# Design review: a minibinder against a DUF4352 domain-containing protein

The target was a DUF4352 domain-containing protein from Candidatus Glassbacteria.

Target sequence: MKYFWMRYCWLVVFCLATAANVFSADSVEKKGSFGVVVRENFVKFSYVLTYLGNGYKEDHIAFQLDFDNSKGYDISNEIDETETILKDGRNNTIQGKVERKTASSSILVFPVEKTDDLKGQARLYTRIMGYKLKQTFKI

Starting binder sequence: MSERARELKEGIRRLLEILERYKDSNPRAREVYEIAADIRENSDDEKVLLQVYLSLRAFVERLQQ

The two are predicted to dock like this:
């Protein structure tokens, strides 16, 4: 019976590691959708917002905003940079900038030297075609 | 919220009431209904609400033809 006990122990360890990875992925990535009117048409966009940390740009933290946009809209151009802000765990407001990569992918960057300076939380706000996007990351 | 935004939300509500008759039989009508209803509930921006109202009115008129 050692064979099944050893197999059970490995399965438990593997499941725990998998669960930890899932929680880590959820803390790094947020998904959503919203509808707007574009050129007098009702259109729904799905998005993925990914926390990149300090690895994208020196002395900044960054988030990647990707849209599922098979219809060819230039969604990245519709992100309102002036409303792109980050609030840290102490509710301080940090003005961001939008680095457009493609019609459906942009990087939102904030002048924060270290992730630890966010005091455990980052609340991201932006606006796309009138839609107010809000997502919270526990960092 | 402005009085104009409130009036636009009421206009959108009335158009949604008409559109509700089609949403179970027309997949596009259901999609438009859901988008417009969500915007009506979550926006107070007069320009956004006006755009929604006019587009929704045109859509409903086409359905009733």
């Amino acid at each position: 019976m050692k064979y099944f006990w050893m197999r059970y122990c490995w399965l438990v360890v593997f499941c725990l590691a998998t669960a930890a990875n899932v929680f880590s992925a959820d803390s790094v990535e947020k998904k959503g959708s919203f509808g707007v009117v574009v050129r007098e048409n009702f259109v729904k966009f799905s998005y993925v917002l990914t926390y990149l940390g300090n690895g994208y740009k020196e002395d900044h933290i960054a988030f990647q905003l990707d849209f599922d946009n098979s219809k060819g809209y230039d969604i990245s151009n519709e992100i309102d940079e002036t409303e792109t802000i980050l609030k840290d765990g102490r509710n301080n407001t940090i003005q961001g900038k939008v680095e457009r990569k493609t019609a459906s992918s942009s990087i939102l960057v904030f002048p924060v030297e270290k992730t630890d300076d966010l005091k455990g939380q980052a609340r991201l706000y932006t606006r796309i075609m009138g839609y107010k996007l809000k997502q919270t990351f526990k960092i | 919220m402005s009085e104009r935004a409130r009036e636009l939300k009421e206009g959108i509500r009335r158009l949604l009431e008409i559109l509700e008759r089609y949403k179970d039989s027309n997949p596009r009508a259901r999609e438009v209904y859901e988008i417009a209803a969500d915007i009506r509930e979550n926006s107070d921006d007069e320009k956004v609400l006006l755009q929604v109202y006019l587009s929704l009115r045109a859509f409903v008129e086409r359905l009733q033809q």

All structures and effects on binding described here were predicted by computation, and none was measured.

## The target's V37 strand and M129 loop

The first mutant carried S55→N in binder helix 3, where serine lay against target E40 and F42. It scored below the starting design, which remained the parent sequence. Asparagine also reached target V37, but binder L56 lost contact with F42. A polar amide may have been a poor match for those two nonpolar side chains.

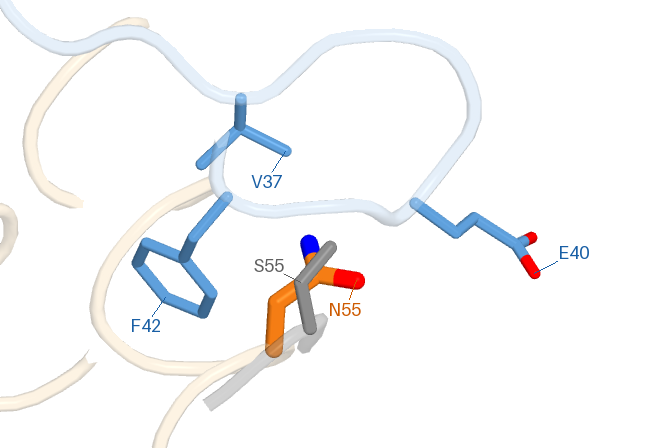
S55→N beside target V37, E40 and F42, with the old side chain gray, the new one orange and target residues blue. Dashes in these pictures mark polar contacts in a single prediction; a bond that most other predictions lack is treated as absent in the text.

S43→N + V48→Q changed a loop serine with no stable target contact and a helix 3 valine that grazed target G130. This mutant scored above the parent sequence and replaced it. Binder N43 hydrogen-bonded to the backbone of target M129 and rested on G130. Binder Q48 lay against target V36 and M129 and hydrogen-bonded to the V37 backbone, while binder V52 gained contact with V37. Both amides probably helped by pairing with exposed backbone, though their contributions were not separated.

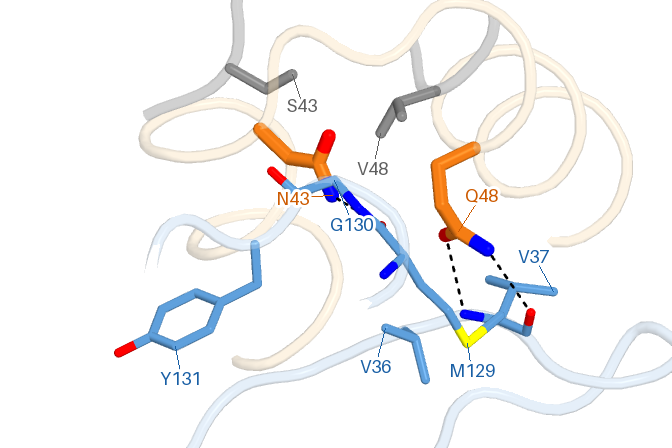
S43→N + V48→Q with target V36, V37, M129, G130 and Y131.

In R28→F + D45→G, the helix 2 arginine had only brushed target F42, while the loop aspartate formed a salt bridge with target R127. The result fell far below the parent sequence. The binder could not be placed reliably, so the cause was uncertain, but losing the charge pair and loosening the loop were plausible contributors.

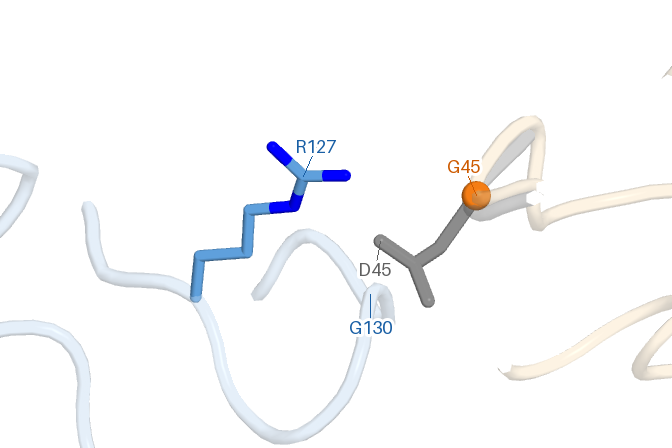
D45→G near target R127 and G130, with the mutant laid onto the parent's pose.

R28→P + I39→V altered the same arginine and a helix 2 isoleucine that covered target G35 and V36. It scored far below the parent sequence. Proline made no lasting contact, and valine kept only G35. Binder D38 and S55 gained contacts, but binder A36 and V52 came off target F42 and the D45 salt bridge broke. Proline may have disturbed the helix, or the shorter valine may have left a gap.

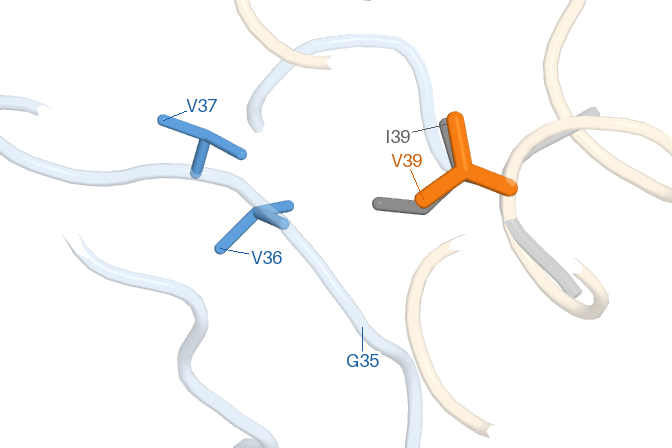
I39→V beside target G35, V36 and V37.

I39→T + N43→R replaced that isoleucine together with the asparagine bonded to the backbone of target M129. The pair landed far below the parent sequence. Threonine had no consistent partner, and arginine turned to packing against and hydrogen-bonding with target Y131. Binder A36 left target F42, and binder Q51 and V52 left target V37, although S55 reached it. The new interactions apparently could not repay the lost packing and backbone bond.

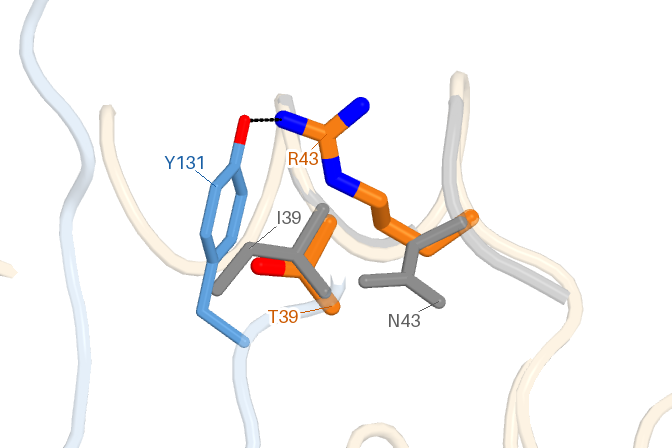
I39→T + N43→R near target Y131, with the parent binder laid onto the new pose.

N42→S + Q48→N shortened two binder side chains: N42, at the edge of target G130, and Q48, which engaged target V36, M129 and the V37 backbone. This mutant scored below the parent sequence. Serine held no contact, and N48 only skimmed target M129 and G130. The binder also lost its N43 hydrogen bond and D45 salt bridge. Asparagine was probably too short to reach the V37 backbone.

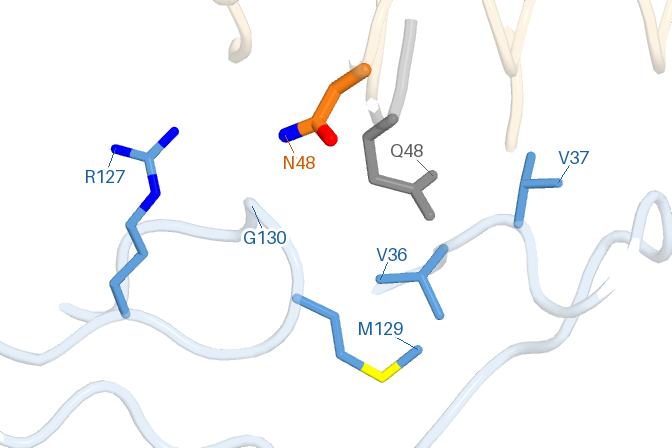
Q48→N among target V36, V37, R127, M129 and G130.

## The surface around target F42

V32→F enlarged a helix 2 valine that sat against target F42. On its own, the swap put the mutant far below the parent sequence. No dependable binding pose emerged, perhaps because there was too little room for another ring beside F42.

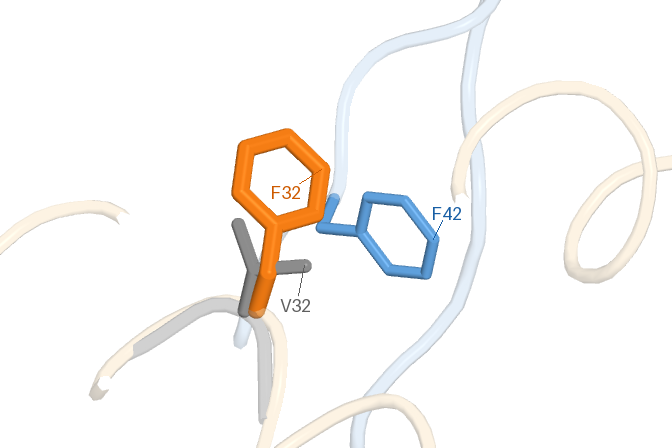
V32→F beside target F42, with the mutant laid onto the parent's pose.

L56→H changed a leucine that met target F42 from helix 3. The mutant scored far below the parent sequence. Its position on the target was uncertain, but a polar imidazole plausibly suited this hydrophobic cluster less well than leucine.

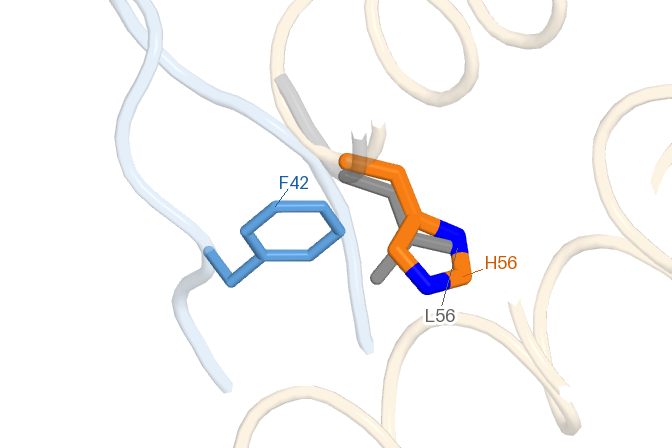
L56→H next to target F42.

Q48→N + S55→I shortened the glutamine bonded to target V37 and replaced the serine beside target E40 and F42. Together, the swaps scored far below the parent sequence. Binder N48 bonded to the backbone of target M129 instead, and I55 added contact with V37. Binder D38, I39 and N42 gained contacts, while L56 left target F42 and D45 lost its salt bridge. Giving up the V37 backbone bond may have outweighed the added packing.

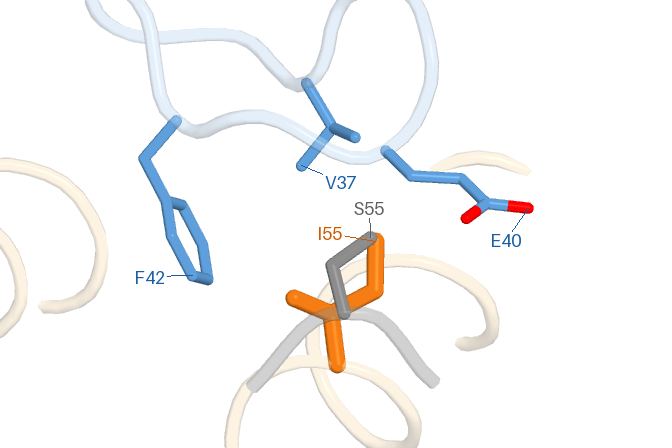
S55→I with target V37, E40 and F42.

I35→D + A36→G altered neighbours in helix 2. The isoleucine spanned target G35, F42, V43 and K44, and the alanine touched F42. This mutant came out far below the parent sequence, with no trustworthy pose. Burying a charge in a largely nonpolar patch and weakening the helix with glycine were both possible causes.

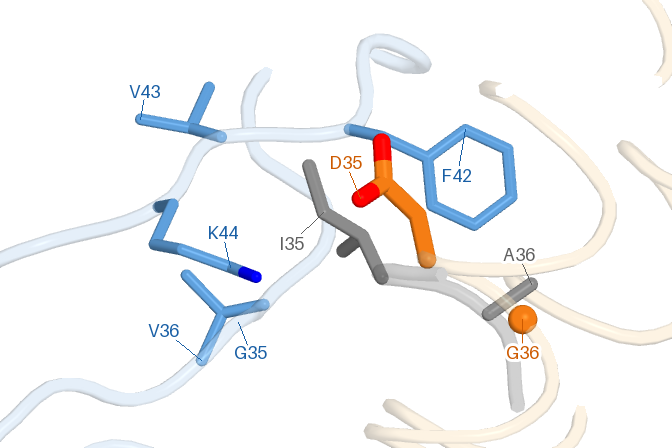
I35→D + A36→G with target G35, V36, F42, V43 and K44.

S55→I was then made alone, at the serine touching target E40 and F42. It scored above the parent sequence and was carried forward with N43 and Q48. Isoleucine kept both contacts and added target V37, probably giving this surface the nonpolar partner that asparagine had not. Binder D38 bonded to the backbone of target G35, binder I39 reached target F42, and binder N42 met target Y131. The D45 salt bridge was lost, as were contacts from binder I35 to target G35 and binder V52 to target V37. The comparison singled out Q48→N as the liability in Q48→N + S55→I.

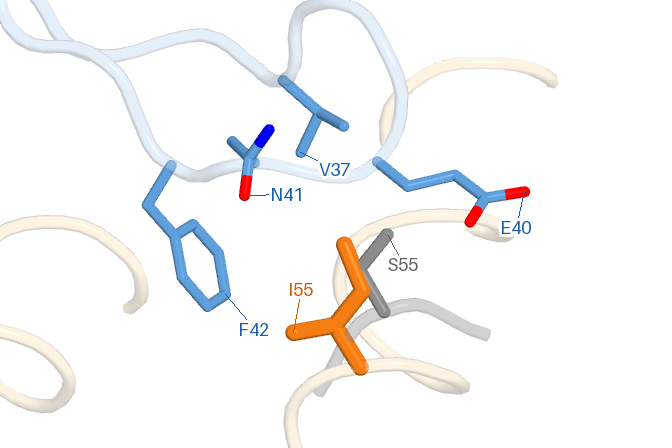
S55→I beside target V37, E40, N41 and F42.

## Binder helices 2 and 3 along the target strands

Q48→G + V52→I removed the glutamine side chain lying on target V36 and V37 and enlarged a valine touching target F42. The mutant dropped far below the parent sequence and had no reliable placement. Glycine could not supply the side-chain bond to the V37 backbone, and extra bulk at binder position 52 may have added to the cost.

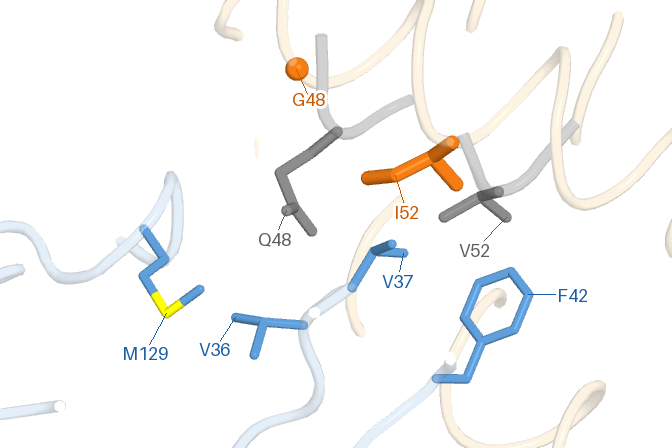
Q48→G + V52→I with target V36, V37, F42 and M129.

V52→A + F59→Y trimmed the same valine on target F42 and added a hydroxyl to a helix 3 phenylalanine with no persistent target contact. Scoring above the parent sequence, this mutant took its place. Alanine still touched F42, and tyrosine likewise made no lasting contact. Binder I35 gained contact with target K44, binder D38 met target F34, and binder D44 formed a salt bridge with target R127. A smaller residue at 52 may have let the helices settle better, but neither swap was tested alone.

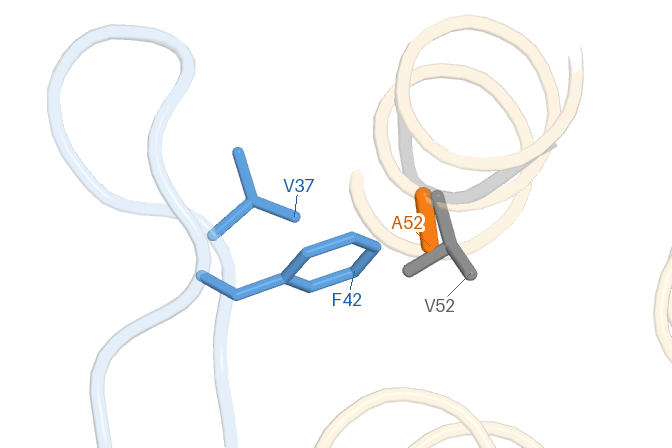
V52→A beside target V37 and F42.

Q48→V + Q51→L made two helix 3 glutamines nonpolar. Q48 had touched target V36 and V37 and bonded to the V37 backbone, while Q51 leaned on V37. The combination scored far below the parent sequence. Leucine kept its contact and binder L56 met target F42, but valine only grazed target M129. Binder D44 lost both its salt bridge to target R127 and its backbone bond to G130. The outcome again suggested that position 48 needed glutamine's reach and amide, although Q51→L may have contributed.

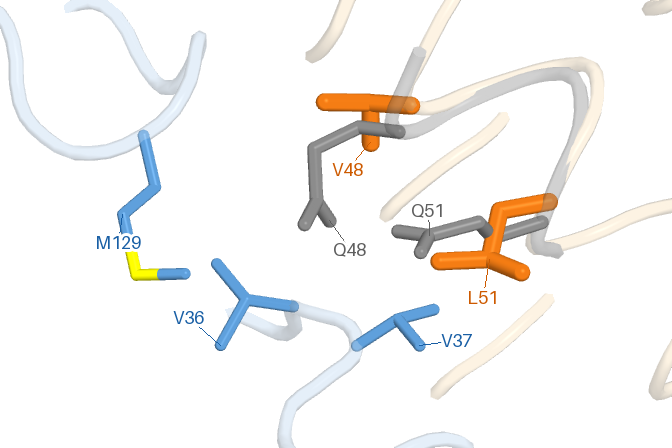
Q48→V + Q51→L with target V36, V37 and M129.

I39→L moved the branch point of a helix 2 side chain touching target G35, V36 and F42. It scored about level with the parent sequence, which was retained. Leucine kept G35 and V36 but lost F42. Binder D38 and N42 formed hydrogen bonds with target Y131, while D38 left target F34 and binder D44 lost its links to target R127 and G130. The gains and losses appeared to cancel.

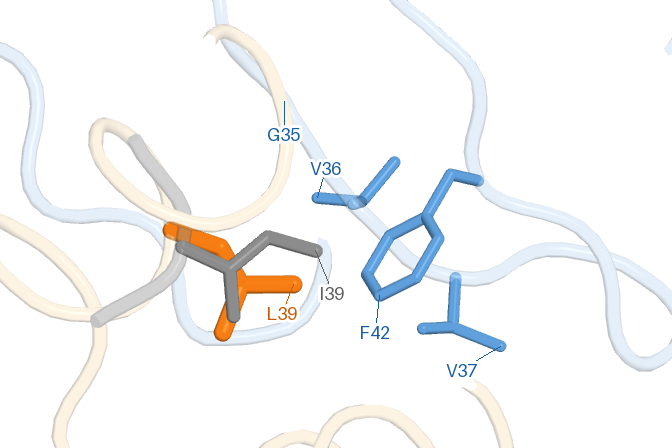
I39→L beside target G35, V36, V37 and F42.

Q51→W + A52→W put tryptophans in place of the glutamine on target V37 and the alanine on target F42. This mutant scored far below the parent sequence. No convincing complex was predicted, and two large rings had probably crowded the face of helix 3.

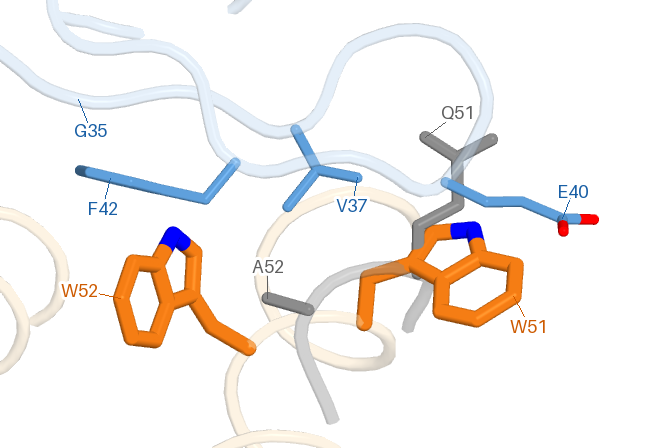
Q51→W + A52→W with target G35, V37, E40 and F42.

## The interface as a whole

The best design carried S43→N + V48→Q + V52→A + S55→I + F59→Y. It scored far above the starting design, and its interface was predicted with confidence.

Final binder sequence: MSERARELKEGIRRLLEILERYKDSNPRAREVYEIAADIRENNDDEKQLLQAYLILRAYVERLQQ

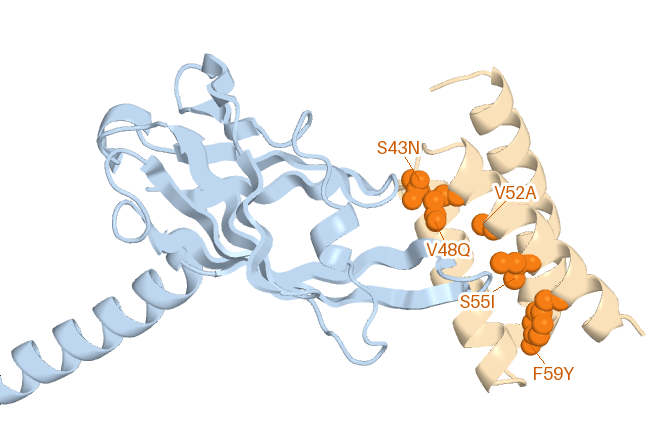
The whole final complex, with the target pale blue, the binder pale orange and side chains that differ from the start as orange spheres.

The predictions favored a close-fitting aliphatic surface around target F42, built from binder V32, I35, A36, I39, A52 and I55. Isoleucine did better at 55 than serine or asparagine, and position 39 accepted either isoleucine or leucine.

Around that surface, they favored polar groups able to reach the target's backbone. Glutamine at binder position 48, bonded to target V37, had the strongest support, since every mutant that replaced it scored lower. Binder N43 bonded to target M129, binder D38 to target G35, and the binder D44 backbone to target G130. Acidic binder residues also met the target's positive charges, D44 pairing with R127 and K132 and D45 with R127, although one improvement came despite losing the D45 bridge.

The predictions disfavored phenylalanine at binder position 32, histidine at 56 and a shortened amide at 48. With less certainty, because the swaps came in pairs, they also argued against a charge at 35, smaller residues at 39, bulky rings at 51 and 52, and glycine or proline along the contacting helices and loop.